Mutations in a nanobody designed against ribonuclease P protein

The target was the ribonuclease P protein component from Prevotellaceae: MERTVHRLTFPKRERMVSQRQIDELFGGGHSSSLAAYPLRAVFLKKERQQGDSPVQLLISVPKKRFHHAVDRNRVKRQIREGWRSHQQVLREALPSDQQLLVALVWLSDQHLLTNEVENRVVSLIQRISEKL

The starting nanobody, numbered sequentially rather than by an antibody scheme, was: EVQLVESGGGLVQPGGSLRLSCTASGMISSLNTMGWYRQAPGNQRELAATIDSDGYTVYADSVKGRFTISRDKNTVYLQMNSLKPEDTAVYYCHLHEDKGLGGGEDYWGQGTQVTVSS

A model of the two together, with the target as the first chain:
């Protein structure tokens, strides 16, 4: 029964917080990149270790894009909504012995409507799943 | 340093067409997005169209169906058809070069004026 509430949130274990994983994603030379401007996805499929979530996400809204934290958090919430409601596509496409690391990076200094941000996230999710 | 050279702006009657081009020169990573922004007097600069290095395109709702963005390596084109007075603006070529979590670098052209008037 608890699965419903859990699926509607962005739990900590699905967040990429390890500096090692971030360094691997951006510095390892094996990552792929796709854009749906103003979002860019950087992603890496790798062998899954015990205790790892199958998919982990980092959302980056750089300070140079929005000086005020409220603006950055607004964009992050928009991205999380699109991710939370559609990430199952990635989990279903991913082999059970693999882990997917994804970073979504915001590239604009302007806001978009919530549905526009969600459409970009959905587009990226679909295109990532086709490369898994 | 990346430089952007724009061309193709001008004065045109409503319903007419213009084709903008922009060539990026310098050292440019393969992971980049090029596009066009526009700014009318008294307004903020807004996105018109973008195209990434894999050919994925994004259009503002106001130009969908009338504008077509295309790309040949480091040259981006914007075909503008069925132009309306509301399309009058300075059009800026934009290149975003990916640099990881920092969001990358942005380069802007000088802008080219497009005027739609009878």
């Amino acid at each position: 029964m608890e699965r419903t509430v859990h699926r509607l949130t962005f739990p900590k274990r699905e967040r990429m917080v390890s500096q090692r994983q971030i360094d691997e994603l951006f510095g390892g030379g094996h990552s792929s990149s796709l854009a749906a401007y103003p979002l860019r996805a950087v992603f890496l499929k790798k062998e899954r270790q015990q205790g790892d979530s199958p998919v982990q996400l980092l959302i980056s809204v750089p300070k140079k894009r929005f000086h005020h934290a409220v603006d950055r958090n607004r964009v992050k919430r928009q991205i999380r909504e699109g991710w939370r409601s559609h990430q199952q596509v990635l989990r279903e496409a991913l082999p059970s012995d693999q882990q997917l690391l994804v970073a979504l990076v915001w590239l604009s200094d302007q806001h978009l409507l919530t549905n526009e941000v969600e459409n970009r996230v959905v587009s990226l999710i679909q295109r990532i799943s086709e490369k898994l | 340093e990346v430089q952007l050279v724009e061309s193709g702006g001008g004065l045109v009657q409503p319903g007419g067409s213009l084709r903008l081009s922009c060539t990026a020169s310098g050292m440019i990573s393969s992971l980049n997005t090029m596009g066009w922004y526009r700014q009318a007097p008294g307004n903020q600069r807004e996105l018109a169209a973008t195209i990434d290095s894999d050919g994925y395109t994004v259009y503002a709702d106001s130009v969908k169906g009338r504008f077509t963005i295309s790309r040949d390596k480091n040259t981006v084109y914007l075909q503008m058809n069925s132009l309306k007075p509301e399309d009058t603006a300075v059009y800026y070529c934009h290149l975003h070069e990916d640099k990881g979590l920092g969001g990358g670098e942005d380069y802007w052209g000088q802008g080219t004026q497009v005027t739609v008037s009878s």

All structures and effects on binding described here were computed, not measured.

The first mutant carried N32D in the binder's CDR1, where Asn32 had no steady contact with the target. Predicted binding was reduced. The mutant could not be placed on the target with confidence, and the contacts offered no explanation for the loss.

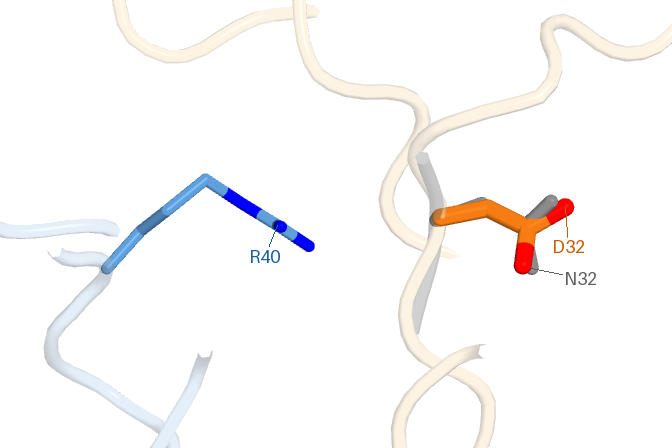
N32D is shown with target Arg40, with the old side chain in gray, the new one in orange and target residues in blue. Only one of the repeated predictions is pictured each time, with dashes for its possible hydrogen bonds; only those that persist from model to model count as bonds in the text.

In CDR2, Asp52 lay against target Ala35, hydrogen-bonded to its backbone and formed a salt bridge with target Arg127. The mutation D52W came out behind the starting design in the prediction. No reliable complex emerged, perhaps because tryptophan added considerable bulk while removing the charge.

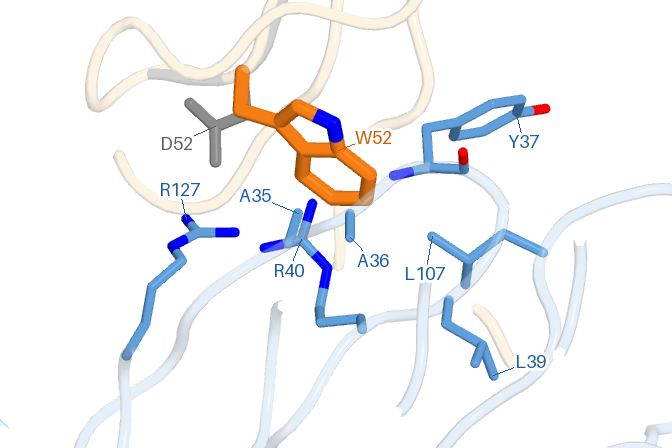
D52W is laid onto the earlier pose beside target Ala35, Tyr37 and Arg127.

T50V changed a CDR2 threonine that rested against target Tyr37. It was expected to hurt binding, and the nanobody's placement became uncertain. Valine has nearly the shape of threonine, so the missing hydroxyl may have mattered, although it had made no hydrogen bond to the target.

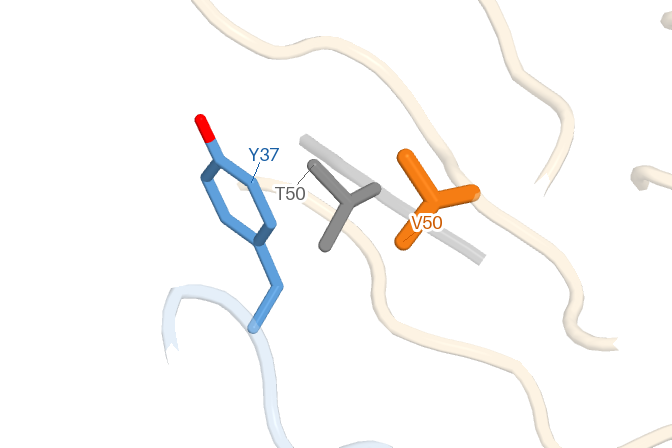
T50V is shown with target Tyr37.

In CDR3, Leu101 nestled against target Phe26 and Leu58, while its backbone hydrogen-bonded to target Ser60. L101T gave a predicted loss, with no dependable binding geometry. Threonine was probably too short and polar to cover that hydrophobic patch.

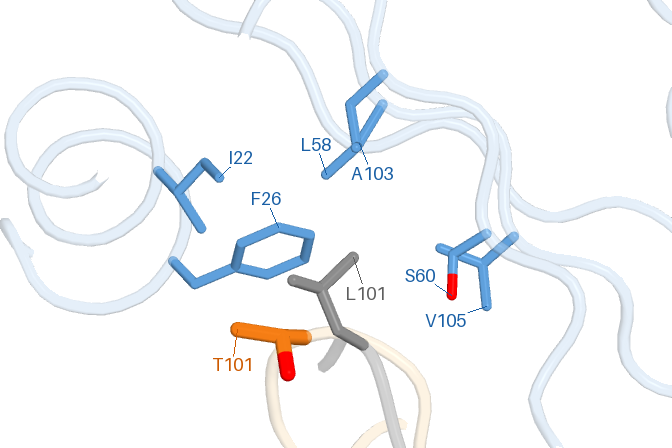
L101T appears among target Ile22, Phe26, Leu58 and Ser60.

D54S removed a negative charge from CDR2, at a residue that only grazed target Leu34. This was predicted to impair binding and left the complex poorly defined. So light a contact explained little, though a longer-range attraction to target Arg127 may have been lost.

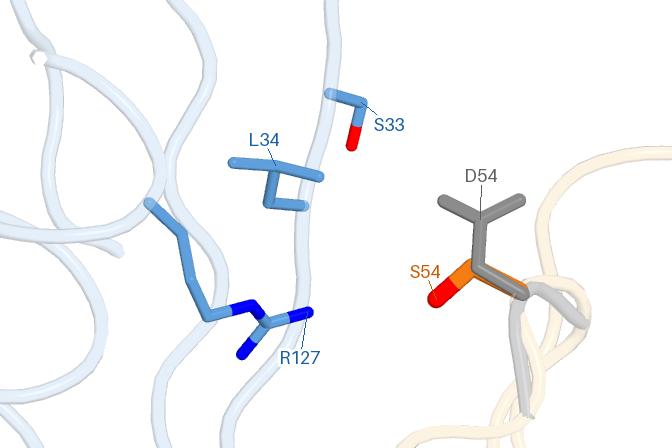
D54S is overlaid on the earlier pose with target Ser33, Leu34 and Arg127.

L101K put a lysine in place of the CDR3 leucine that met target Phe26 and Leu58. The mutant fell behind in the prediction and had no trustworthy placement. Lysine has the length that threonine lacks, so the two results together suggested a need for hydrophobic character.

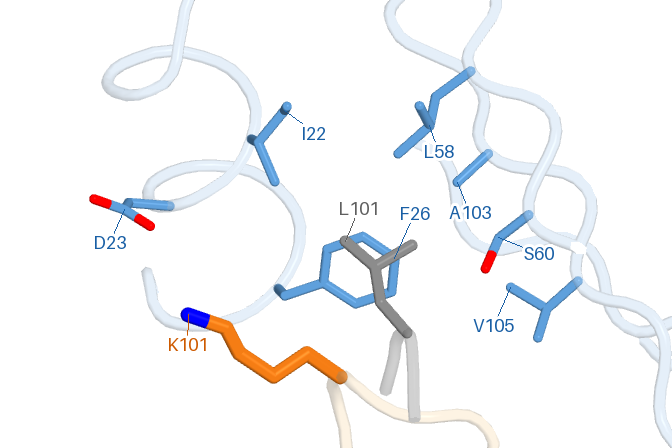
L101K is shown with target Asp23, Phe26 and Leu58.

Gly103, also in CDR3, brushed target Pro62, Lys64, Arg65, Val105 and Leu107. With G103L, predicted binding was reduced, and new contacts could not be assigned. Despite the hydrophobic neighbors, there may have been no room for a side chain.

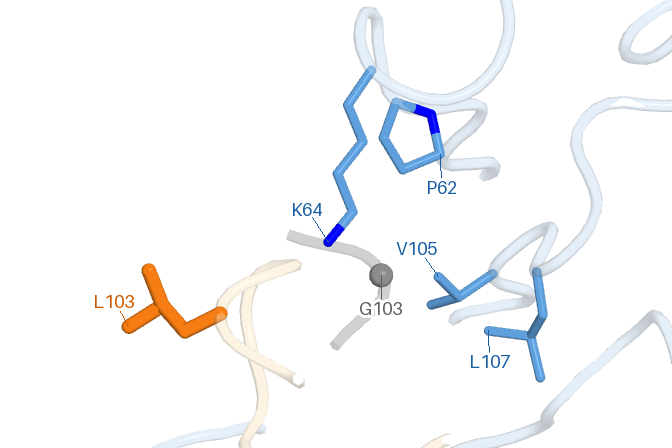
G103L is laid onto the earlier pose near target Pro62, Lys64, Val105 and Leu107.

L31D replaced the CDR1 leucine that leaned on target Ser33. The result was a predicted loss, without a convincing complex. Aspartate is costly to strip of water and probably made a poor substitute for a nonpolar packing surface.

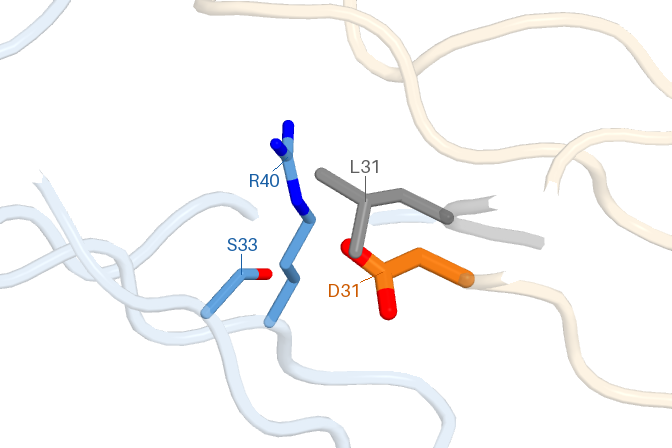
L31D appears with target Ser33 and Arg40.

G104M added a long side chain to a CDR3 glycine whose backbone hydrogen-bonded to target Lys64. It was expected to hurt binding. The mutant's position was unresolved, possibly because methionine crowded the target or reshaped the loop.

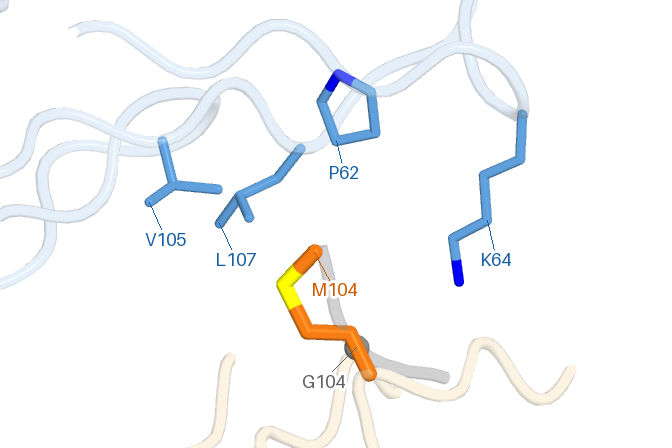
G104M is overlaid on the earlier pose near target Pro62, Lys64, Val105 and Leu107.

Tyr56 in CDR2 lay across target Ala36, Ser123 and Arg127. Y56D came out behind in the prediction, with no reliable arrangement of the two proteins. Any attraction to the arginine apparently could not replace the broad face of the ring.

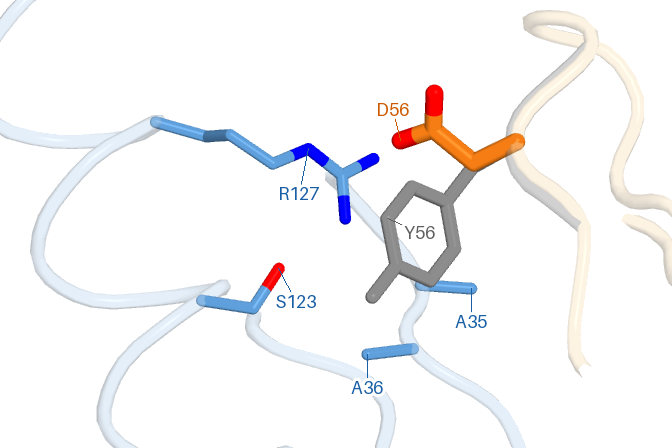
Y56D is set on the earlier pose beside target Ala36, Ser123 and Arg127.

G104A added just a methyl group to the CDR3 glycine bonded to target Lys64. Predicted binding was reduced, and the placement was again doubtful. Since alanine and methionine both lost, the loop may have needed a backbone conformation that glycine adopts most easily.

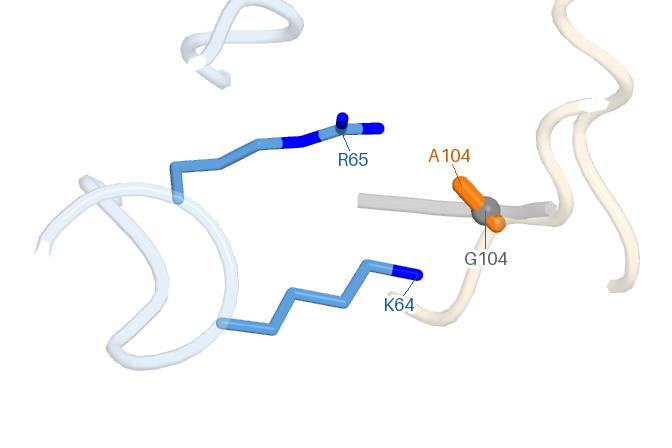
G104A is laid onto the earlier pose with target Lys64 and Arg65.

G103R altered the neighboring glycine, which lightly touched the target around Lys64 and Val105. It was predicted to impair binding and yielded no credible complex. Charge repulsion could have contributed, but the loss with leucine pointed more simply to limited space or loop shape.

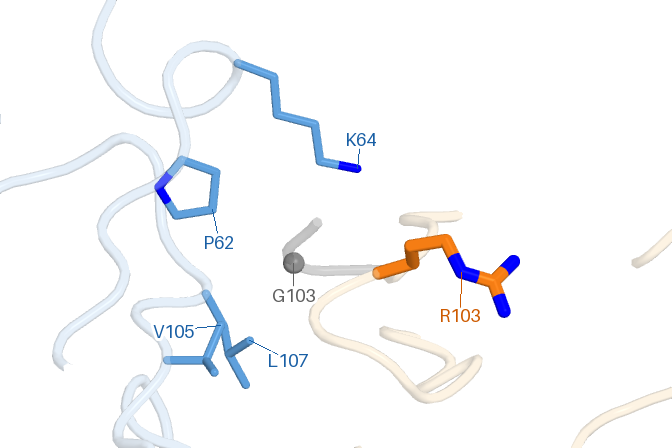
G103R is overlaid on the earlier pose among target Pro62, Lys64, Val105 and Leu107.

T50G removed the CDR2 side chain that met target Tyr37. This brought a predicted loss and an uncertain binding geometry. Glycine presumably left the ring less supported, and may have loosened the binder's backbone.

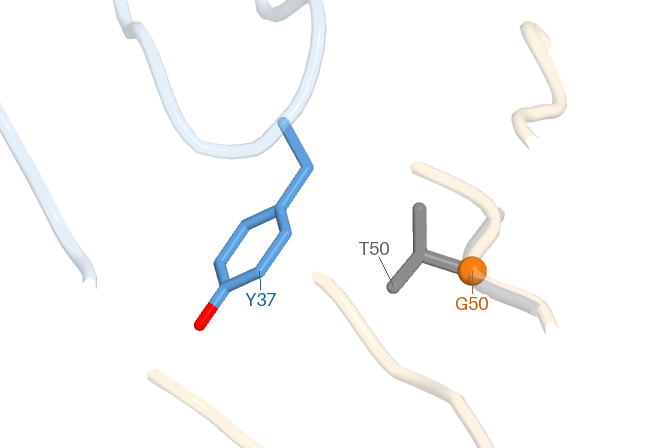
T50G is set on the earlier pose beside target Tyr37.

T50L put a larger, nonpolar side chain at the same contact with target Tyr37. It too trailed in the prediction, with no secure placement, so the starting design remained the running best. With valine, glycine and leucine all behind, threonine's combination of size and polarity seemed to matter.

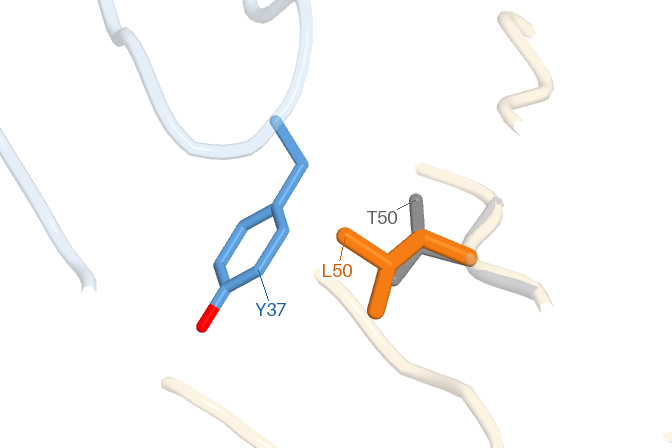
T50L is laid onto the earlier pose with target Tyr37.

D98G removed a CDR3 side chain that pressed against target Arg40 and formed a salt bridge with it. Predicted binding was greatly improved, and this mutant became the running best. Gly98 held the same arginine through a backbone hydrogen bond. Its flexibility may have let the loop settle more comfortably, outweighing the lost charge pair.

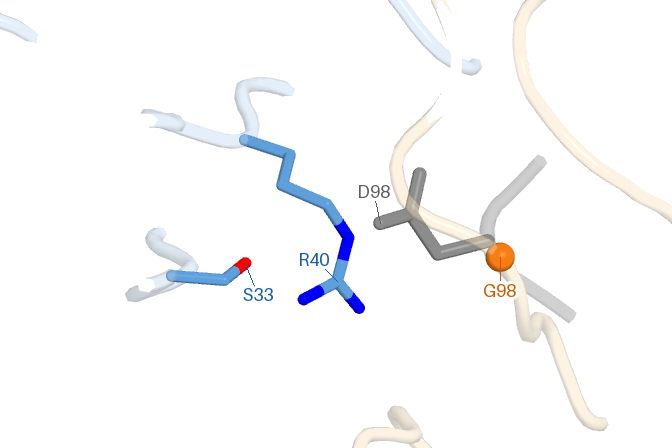
D98G is shown with target Ser33 and Arg40.

On the D98G background, N32H changed the CDR1 asparagine, which now just reached target Arg40. Predicted binding was essentially unchanged, and the mutation was not kept. His32 made no consistent contact with the target, which probably explained the lack of effect.

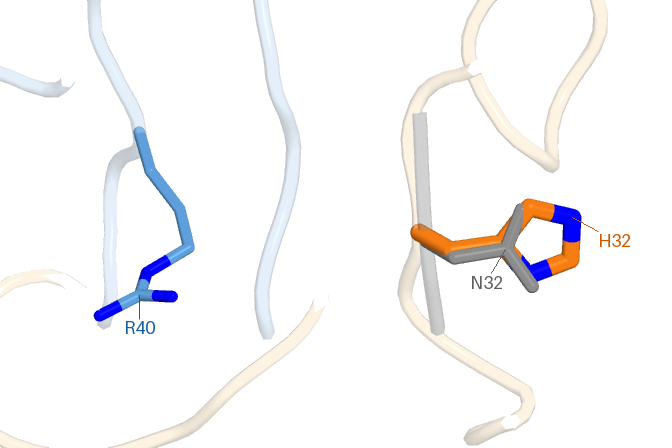
N32H appears with target Arg40.

D52S was also made on the D98G background, where Asp52 in CDR2 touched target Ala35 but no longer had its earlier hydrogen bond or salt bridge. The mutant came out ahead in the prediction and became the running best. Ser52 only skimmed Ala35, but binder Leu31 gained packing against target Leu34 and Ala35, and binder Val58 against target Arg120. The binder lost hydrogen bonds from the Arg45 backbone to target Gln110 and from Tyr56 to target Ser123, along with the contact between Thr50 and target Tyr37. Unlike bulky tryptophan, a small neutral residue may have allowed its neighbors to settle closer.

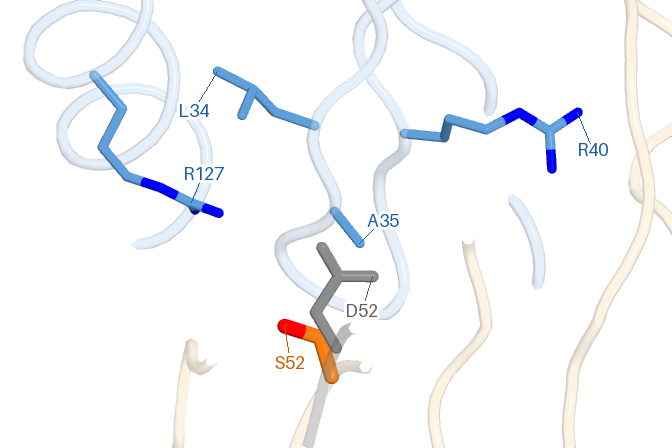
D52S is shown with target Leu34, Ala35, Arg40 and Arg127.

With D98G and D52S in place, H96V changed a CDR3 histidine that sat against target Tyr37 and Leu107. It gave a predicted gain and was kept. Val96 retained both contacts, while binder Tyr37 regained a hydrogen bond to target Tyr37, and the Arg45 and Thr50 contacts returned. A backbone hydrogen bond from binder Gly104 to target Arg65 disappeared, as did a close approach of like charges between binder Asp106 and target Asp109. Compact, nonpolar valine probably suited the ring and the leucine better than histidine did.

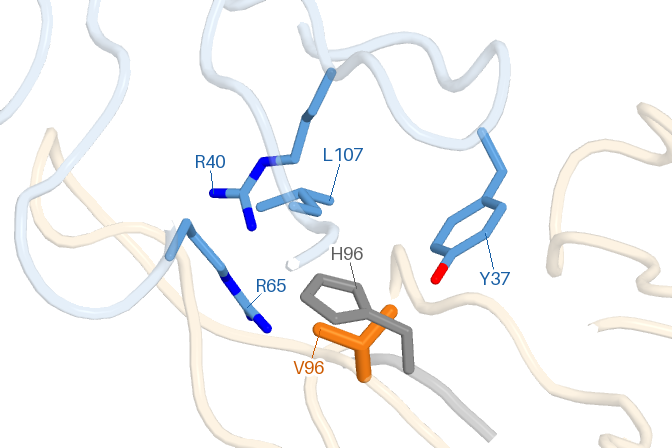
H96V appears among target Tyr37, Arg40, Arg65 and Leu107.

The best design overall combined D52S, H96V and D98G, had a confidently modelled interface and finished far ahead of the start in predicted binding: EVQLVESGGGLVQPGGSLRLSCTASGMISSLNTMGWYRQAPGNQRELAATISSDGYTVYADSVKGRFTISRDKNTVYLQMNSLKPEDTAVYYCHLVEGKGLGGGEDYWGQGTQVTVSS

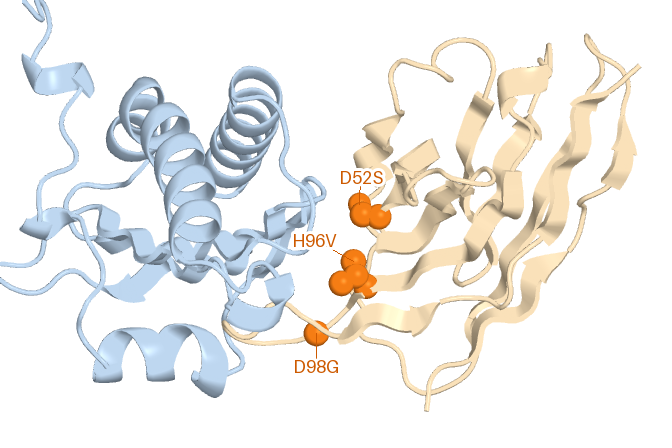
The final complex is shown with the target in pale blue, the binder in pale orange and the side chains that differ from the start as orange spheres.

So what did this target want from a binder? The predictions favored nonpolar cover for two patches. Binder Leu101 covered target Phe26 and Leu58. Target Tyr37 was surrounded by binder Thr33, Leu47, Thr50, Val58 and Val96 and hydrogen-bonded to the binder's own Tyr37, with threonine preferred at 50 and valine at 96. Nearby, the predictions favored leucine at binder position 31, against target Ser33 through Ala35, and tyrosine at 56, against target Ala35, Ala36 and Arg120.

Several of the target's basic residues were met by backbone in the final model. Binder Gly98, Gly103 and Gly104 hydrogen-bonded to target Arg40, Arg65 and Lys64, respectively. Acidic side chains had a place too, with binder Asp54 paired to target Arg127 and binder Asp106 to target Arg65, although position 106 was never varied. At binder positions 52 and 98, however, small neutral residues were favored over aspartate.

The predictions argued against bulk at binder position 52, side chains at 103 or 104, polar or charged residues at 101, serine at 54, and new aspartates at 31, 32 or 56. Those mutations were all tried on the starting design and gave uncertain complexes, so the reasons for their losses remained tentative. On the whole, the predictions favored snug hydrophobic contacts, a glycine-rich CDR3 with its backbone available to the target, and negative charge only at selected positions.